Target, a putative thioesterase domain-containing protein from Nevskiaceae: MTPDAYTDYLHREIPLTAAMGVRVLRRLPGEVEIAAPLAPNLNVHGTAFAGSLATLGLICGWIALDTALRDAGLKAHLVAQKSECAFLAPATQELHASARLPADEWTHFATTLRHKGRARIGVVTEIRAGDTQAVTHTGTYAARL

Starting binder, a 69-residue minibinder: SILEELQAMADEIVAIGGDKFFANLMKIIDKAFAYAEKYEPEKEDEIIAMAEKIVDNAFNEYVAQRKQN

Predicted structure:
């Protein structure tokens, strides 16, 4: 599934992502980058809304795991359990979120899921606006077969 | 040994690559579980940890190859 096809899938299945203008830029095994424009994600001060930033981070980690699970041939029910944001600086430009799955953490998660039917994993997503590192997001996700 | 067999599997999977790469890596884990269950059930955790390390290295090697190309 190409990044554009995945974006359409995402907007259809999670309509809020369409309202946010989320686009998948890269979708590789263990590595995902997504973007969202600033305009629909403004707060009352004219910077990025904290709720949009938290959602973008949580979704980016979810997409990274969904991609890796599909590529591994693991059909799983994947849900978020915890969402943590460190708001480091105001974001005043287009938002870029990226997540990378460390091989060892992914391998153990996939092994546990395949042989126990349930597993949990944490994913760190970095959100940038231009040269500004705006958010470090940590999501905790649970999967079951 | 089982470790040599699992490493040979990993080397072949890295060499072949392709869109089944990650699904094929999971076969290494499956084989490790099957071996431990049949021959060394009391060492299962140790055997699986070693198999996971082999898979980790293959994952990292595959990603490095793609970045070079």
């Amino acid at each position: 599934m190409t990044p554009d096809a995945y974006t359409d899938y995402l907007h259809r299945e999670i309509p809020l992502t369409a309202a946010m203008g989320v686009r998948v830029l890269r979708r590789l095994p263990g590595e995902v980058e997504i973007a969202a424009p600033l305009a629909p994600n403004l707060n009352v001060h004219g910077t990025a809304f904290a709720g949009s930033l938290a959602t973008l981070g949580l979704i980016c980690g979810w997409i990274a795991l969904d991609t890796a699970l599909r590529d591994a041939g693991l059909k799983a029910h994947l849900v978020a359990q915890k969402s943590e944001c460190a708001f480091l600086a105001p974001a005043t430009q287009e938002l870029h979120a990226s997540a990378r799955l460390p091989a060892d953490e992914w391998t153990h998660f996939a092994t546990t899921l395949r042989h126990k039917g349930r597993a949990r994993i944490g994913v760190v997503t970095e959100i940038r606006a231009g040269d500004t590192q705006a958010v470090t997001h940590t999501g905790t996700y649970a999967a079951r077969l | 040994s089982i470790l040599e067999e699992l490493q040979a599997m990993a080397d072949e999977i890295v060499a072949i690559g392709g869109d089944k790469f990650f699904a094929n890596l999971m076969k290494i884990i499956d084989k490790a579980f099957a071996y431990a269950e049949k021959y060394e059930p009391e060492k299962e955790d140790e055997i699986i940890a070693m198999a996971e390390k082999i898979v980790d290295n293959a994952f990292n090697e595959y990603v490095a190859q793609r970045k070079q190309n």

The site centres on a helical stretch of the target from A103 to H115, flanked by D71 and A72 and by a strand-and-loop patch of L28, P29 and E31. Binder helix 2 reaches from target P29, D71 and A72 across to R114 and H115, while binder helix 3 follows target A103 to T111.

All structures and changes in binding here are computed, not measured. Each candidate makes replacements in the parent sequence, meaning the best binder so far.

## Candidate 1: M26→D/N60→Y

Binder M26, in helix 2, rests against target A110 and R114; binder N60, in helix 3, grazes target A103. With M26→D/N60→Y, predicted association seems to deteriorate sharply. No reliable pose emerges. Putting a charge in place of methionine's nonpolar contact may be costly, but the two replacements are not separated here.

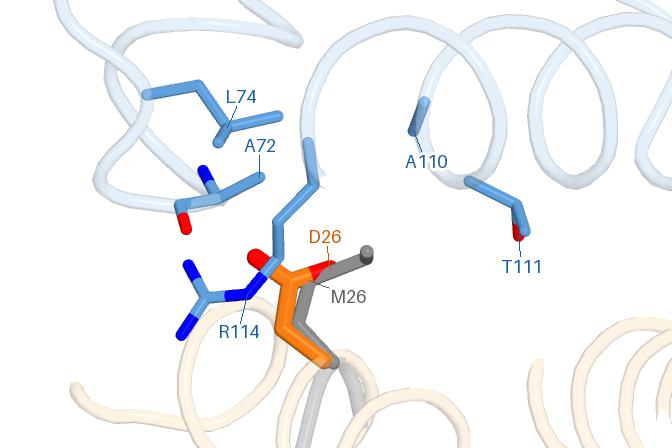
M26→D laid onto the parent's pose near target A110 and R114, with the old side chain gray, the new one orange and target residues blue. Only one of the repeated predictions is pictured each time, with dashes for its possible hydrogen bonds; only those that persist from model to model count as bonds in the text.

## Candidate 2: N60→D

Binder N60 has only its glancing contact with target A103. The computed verdict on N60→D is detrimental. The binder cannot be placed with confidence, and so slight an original contact does not explain the loss.

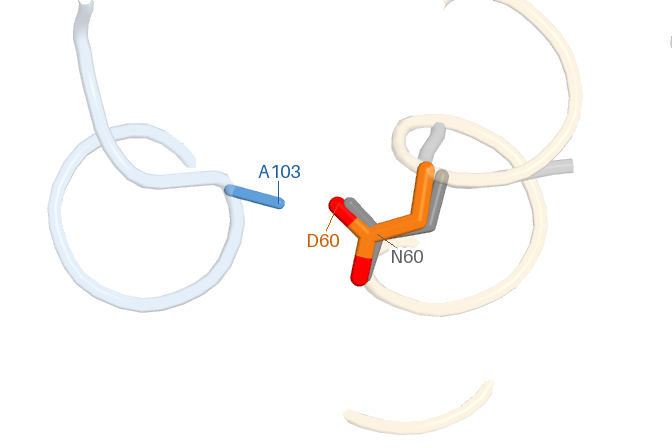
N60→D beside target A103.

## Candidate 3: V55→L/D56→Y

In binder helix 3, V55 touches target T107, while D56 meets target D104 and hydrogen-bonds to T107. Relative to the parent sequence, V55→L/D56→Y is predicted to disfavor complex formation. The pose is uncertain. Two larger side chains may crowd the target helix, though neither can be blamed individually.

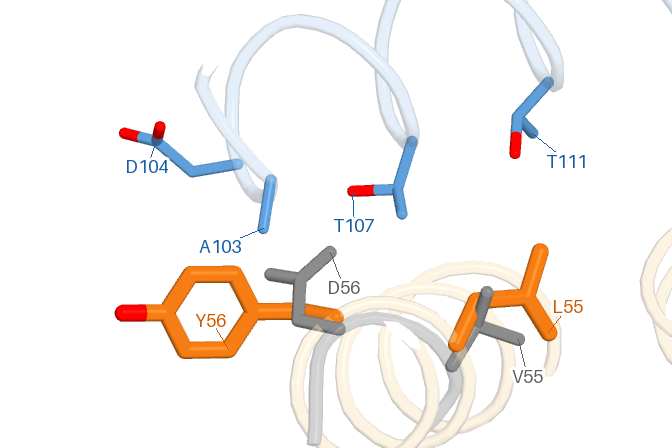
V55→L/D56→Y with target A103, D104, T107 and T111.

## Candidate 4: M26→Y

An aromatic ring replaces the binder methionine lying against target A110 and R114. Modelled target engagement with M26→Y is greatly reduced. No dependable pose results, perhaps because a rigid ring cannot follow a surface that flexible methionine fits.

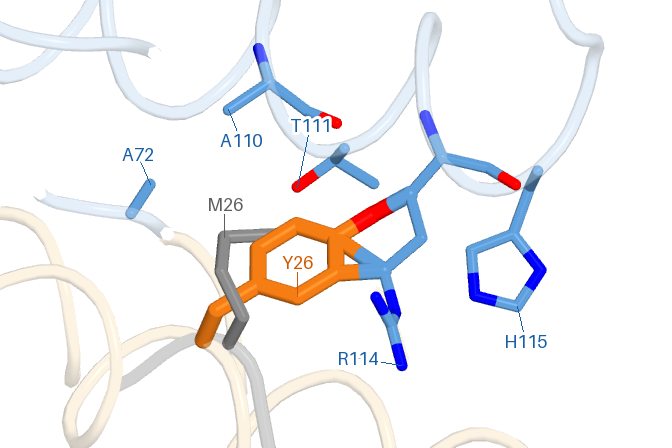
M26→Y near target A72, A110 and R114.

## Candidate 5: F33→H

F33, in binder helix 2, lies against target T111 and H115. With F33→H, predicted association seems to hold. Histidine keeps the contact with target H115 but gives up T111, suggesting that a smaller, more polar ring suffices. The parent sequence keeps F33.

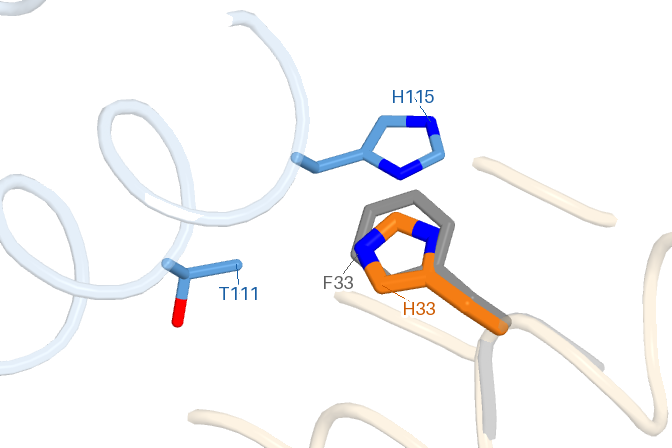
F33→H beside target T111 and H115.

## Candidate 6: F33→T/E52→N

Binder F33 touches target T111 and H115. Binder E52, in helix 3, spans target T107, H108 and T111 and hydrogen-bonds to H108. The predicted verdict on F33→T/E52→N is strongly detrimental. The complex has no trustworthy pose; shortening both side chains plausibly leaves this end of the interface unsupported.

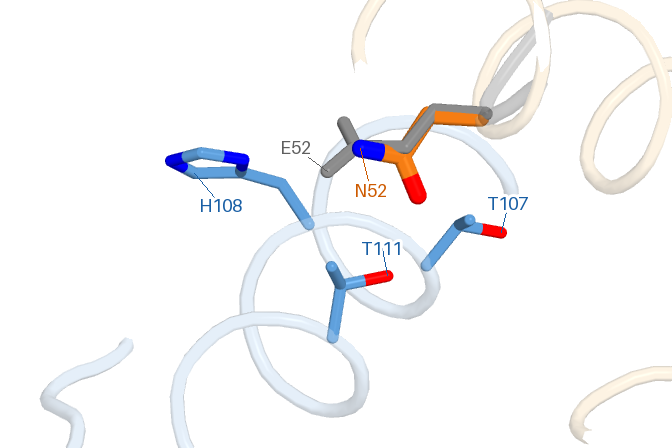
E52→N laid onto the parent's pose, with target T107, H108 and T111.

## Candidate 7: R66→L

R66, near the end of binder helix 3, only brushes target L28. In the model, R66→L seems to favor complex formation strongly over the parent sequence. Leucine settles against target P29, and binder K67 gains a salt bridge to target E31. A compact hydrophobic side chain probably suits the proline ring better than a long, charged one. L66 is carried forward.

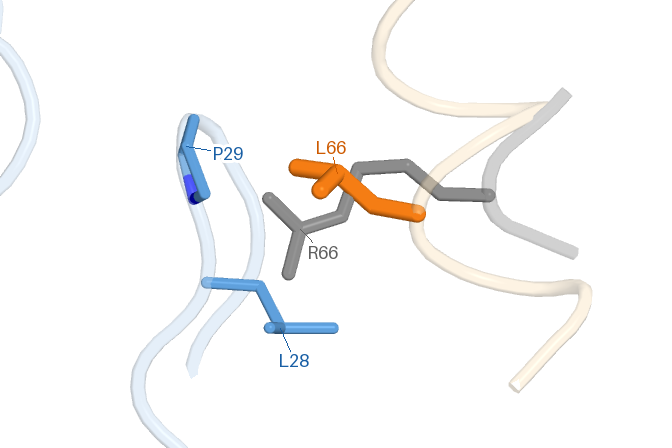
R66→L beside target L28 and P29.

## Candidate 8: F22→M/D30→P

In binder helix 2, F22 contacts target P29, D71 and A72, and D30 forms a salt bridge with target R114. The predicted effect of F22→M/D30→P is much weaker target engagement.

M22 retains target D71 and A72 but not P29. P30 touches target R114 without a salt bridge, and binder M26 loses that arginine. Proline lacks both the charge and the backbone NH that a helix uses, making it a likely cause, though it is not tested alone.

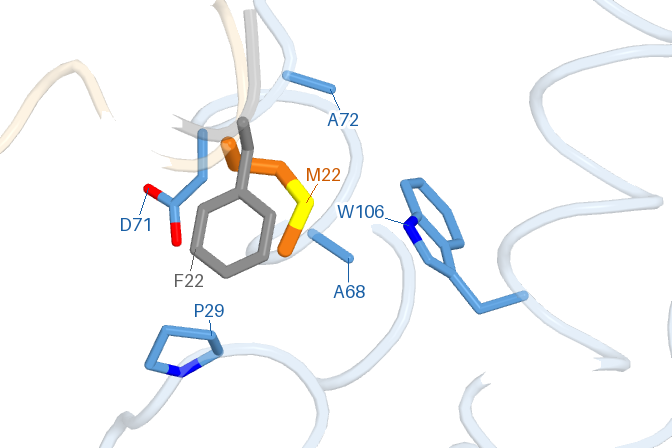
F22→M among target P29, D71, A72 and W106.

## Candidate 9: E52→Q

In the current parent sequence, E52 touches target T107 and hydrogen-bonds to both H108 and T111. With E52→Q, computed association seems to deteriorate. Glutamine still touches target T107 and H108 but bonds only to T111, while binder D30 gains a hydrogen bond to target H115. Since size barely changes, the carboxylate and its bond to target H108 probably matter.

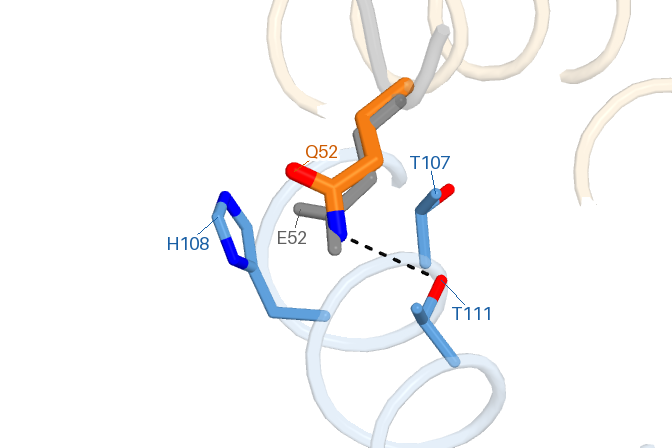
E52→Q with target T107, H108 and T111.

## Candidate 10: F59→W

F59, in binder helix 3, sits against target A103 and W106. The modelled verdict on F59→W is detrimental. Tryptophan keeps both partners and adds target P29, and binder D30 gains a hydrogen bond to target H115. These added contacts do not explain the decline; the larger ring may simply fit awkwardly.

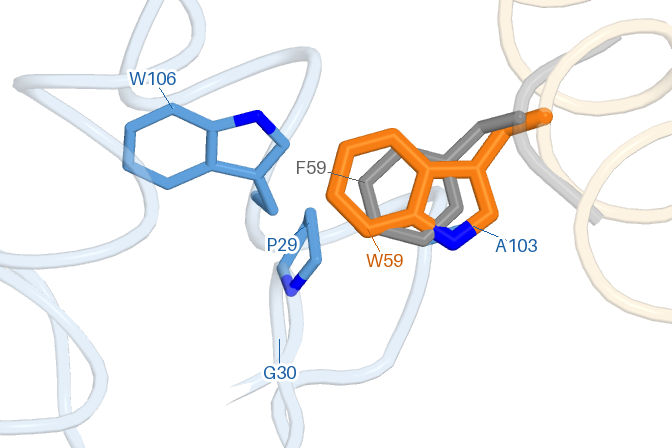
F59→W near target P29, A103 and W106.

## Candidate 11: F33→A

This replacement trims the binder ring that covers target T111 and H115 to a methyl group. Relative to the parent sequence, F33→A is expected to disfavor complex formation heavily. Alanine scarcely reaches target H115, and binder E52 loses its hydrogen bond to target T111. With histidine tolerated, the likely requirement is a ring that covers H115 and steadies nearby contacts.

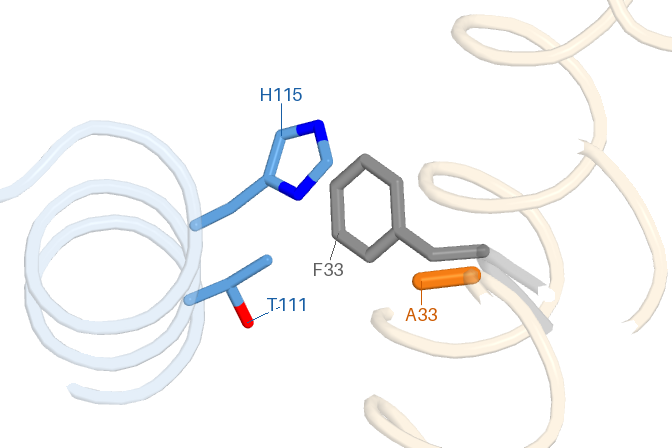
F33→A beside target T111 and H115.

## Candidate 12: F22→M/F59→I

Binder F22 touches target P29, D71 and A72, and binder F59 touches target A103 and W106. With F22→M/F59→I, predicted target engagement is greatly improved.

M22 now meets target D71, A72 and W106, while I59 keeps only target A103. The smaller isoleucine may make room for flexible methionine to reach the tryptophan. M22 also appears in candidate 8, so its value may depend on its partner, and the credit belongs to the pair. Both replacements are carried forward.

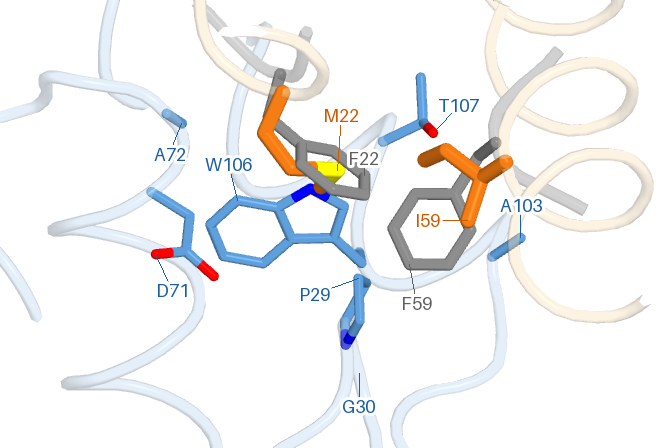
F22→M/F59→I among target D71, A72, A103 and W106.

## Candidate 13: M26→Y

In the updated parent sequence, M26 still lies against target A110 and R114. With M26→Y, modelled association seems to deteriorate severely. As in candidate 4, no reliable pose appears, suggesting that the replacements elsewhere have not made this spot suitable for a ring.

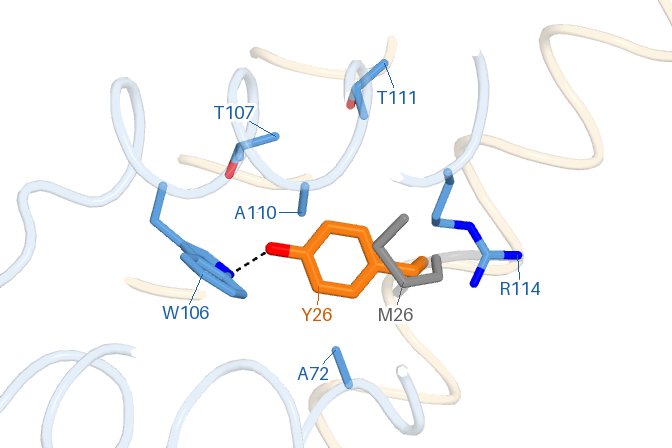
M26→Y near target A72, W106, A110 and R114.

## Candidate 14: D56→K/K67→N

Binder D56 now touches target A103 and D104; binder K67, late in helix 3, touches target L28 and forms a salt bridge with E31. The computed verdict on D56→K/K67→N is roughly inconsequential.

K56 keeps the same neighbours, N67 has no lasting target contact, and binder D30 loses its packing against target R114. A friendlier charge beside target D104 may offset the lost salt bridge. Neither replacement is kept.

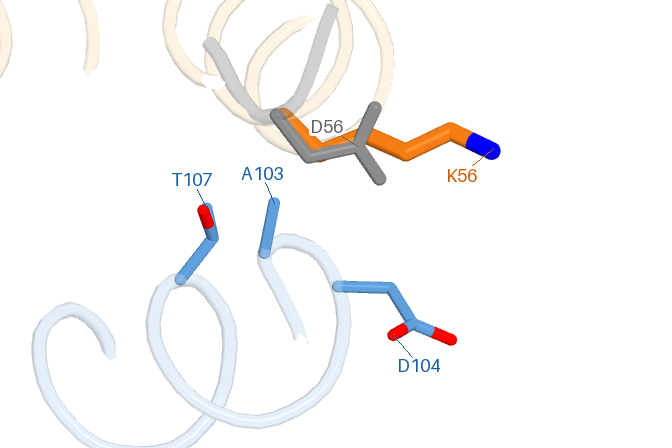
D56→K with target A103, D104 and T107.

## Candidate 15: M26→R

Arginine replaces binder M26 at its contact with target A110 and R114. Relative to the parent sequence, M26→R is predicted to disfavor complex formation strongly. The pose is unresolved. Arginine is long and flexible, but its charge would probably sit poorly on a nonpolar patch beside target R114.

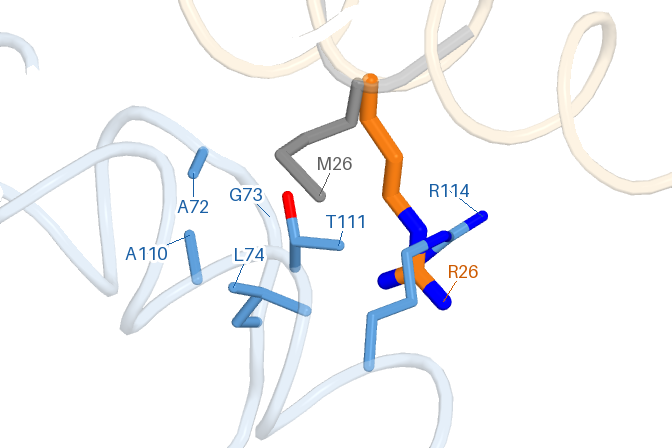
M26→R laid onto the parent's pose, near target A72, A110 and R114.

## Candidate 16: I29→Q/E52→K

I29, in binder helix 2, leans on target T111; binder E52 touches target T107 and hydrogen-bonds to H108 and T111. The computed effect of I29→Q/E52→K is a steep reduction in target engagement. No convincing pose is found. Lysine cannot accept hydrogen bonds as glutamate does, and glutamine makes a hydrophobic contact polar, so either could contribute.

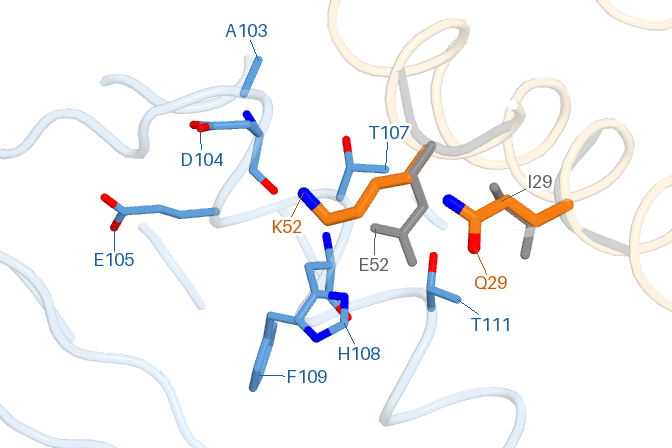
I29→Q/E52→K laid onto the parent's pose, with target T107, H108 and T111.

## Candidate 17: M26→D

Binder M26, against target A110 and R114, becomes aspartate with no accompanying replacement. With M26→D, predicted association seems to deteriorate drastically. The binder again lacks a dependable pose, even with a charge complementary to target R114. Taken with tyrosine and arginine, this points to a need for a slender, nonpolar side chain.

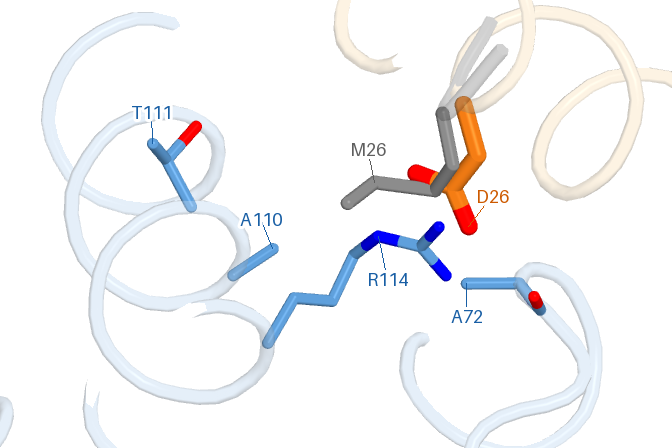
M26→D near target A72, A110, T111 and R114.

## Candidate 18: E52→D

Binder E52, which spans target T107, H108 and T111, is shortened by one carbon. The predicted verdict on E52→D is highly detrimental. Aspartate keeps target T107 and the hydrogen bond to T111 but loses H108 entirely, and binder D30 no longer rests against target R114. Alongside the glutamine result, this suggests that the position needs both reach and charge.

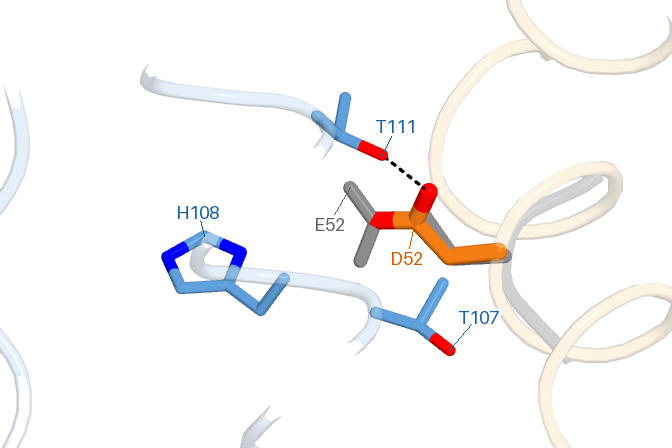
E52→D with target T107, H108 and T111.

## Candidate 19: D56→A

Binder D56 sits against target A103 and the acidic D104. Relative to the parent sequence, D56→A seems to favor complex formation in the model. Alanine keeps both contacts, and binder L66 gains one with target L28. Relief of repulsion between the two aspartates is a plausible reason. Tyrosine and lysine also remove that charge, but their bulk or their accompanying replacements may mask any benefit. A56 is kept.

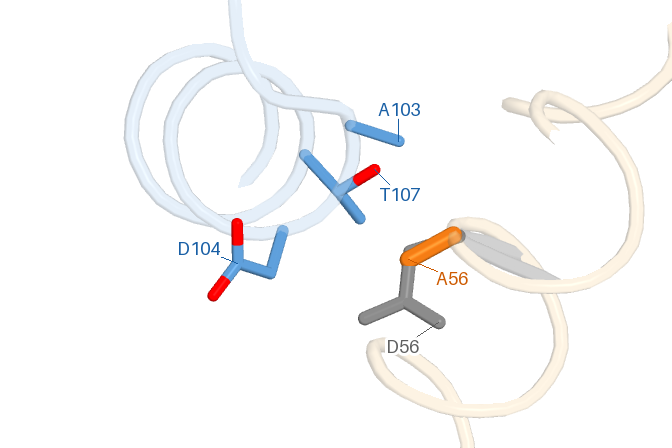
D56→A with target A103, D104 and T107.

## The resulting design

The best design overall carries F22→M/D56→A/F59→I/R66→L. Its predicted binding ranks far above that of the start, and its interface is modelled with confidence.

Final sequence: SILEELQAMADEIVAIGGDKFMANLMKIIDKAFAYAEKYEPEKEDEIIAMAEKIVANAINEYVAQLKQN

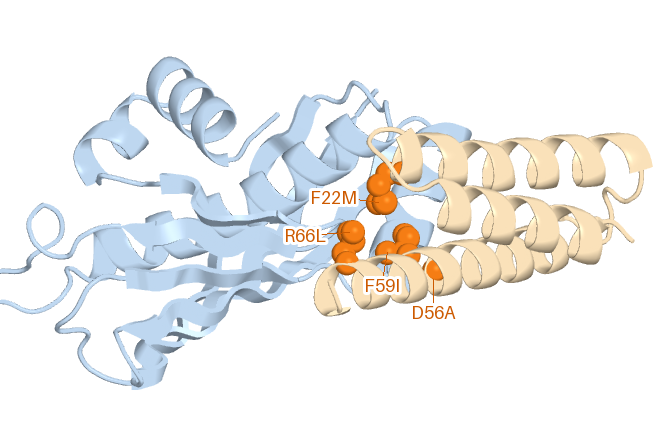
The whole final complex, with the target pale blue, the binder pale orange and the side chains that differ from the start as orange spheres.

## What this target wants

On binder helix 2, the predictions favor a flexible, nonpolar M26 against target A110 and R114, and a ring at position 33, phenylalanine or histidine, against target H115. Binder I29 on target T111 and the salt bridge from binder D30 to target R114 persist in the best design, though neither is tested alone.

On binder helix 3, they favor glutamate at 52, with the length and charge to bond to target H108 and T111, a small neutral residue at 56 beside target D104, and a hydrophobic leucine at 66 on target L28 and P29. Binder K67 adds a salt bridge to target E31. Around target A103 and W106, the binder pair M22 and I59 is preferred to two phenylalanines.

The predictions argue against charge or a bulky ring at binder position 26, removing the ring at 33, shortening or neutralizing E52, tryptophan at 59 and aspartate at 60. Proline within helix 2 is probably best avoided too.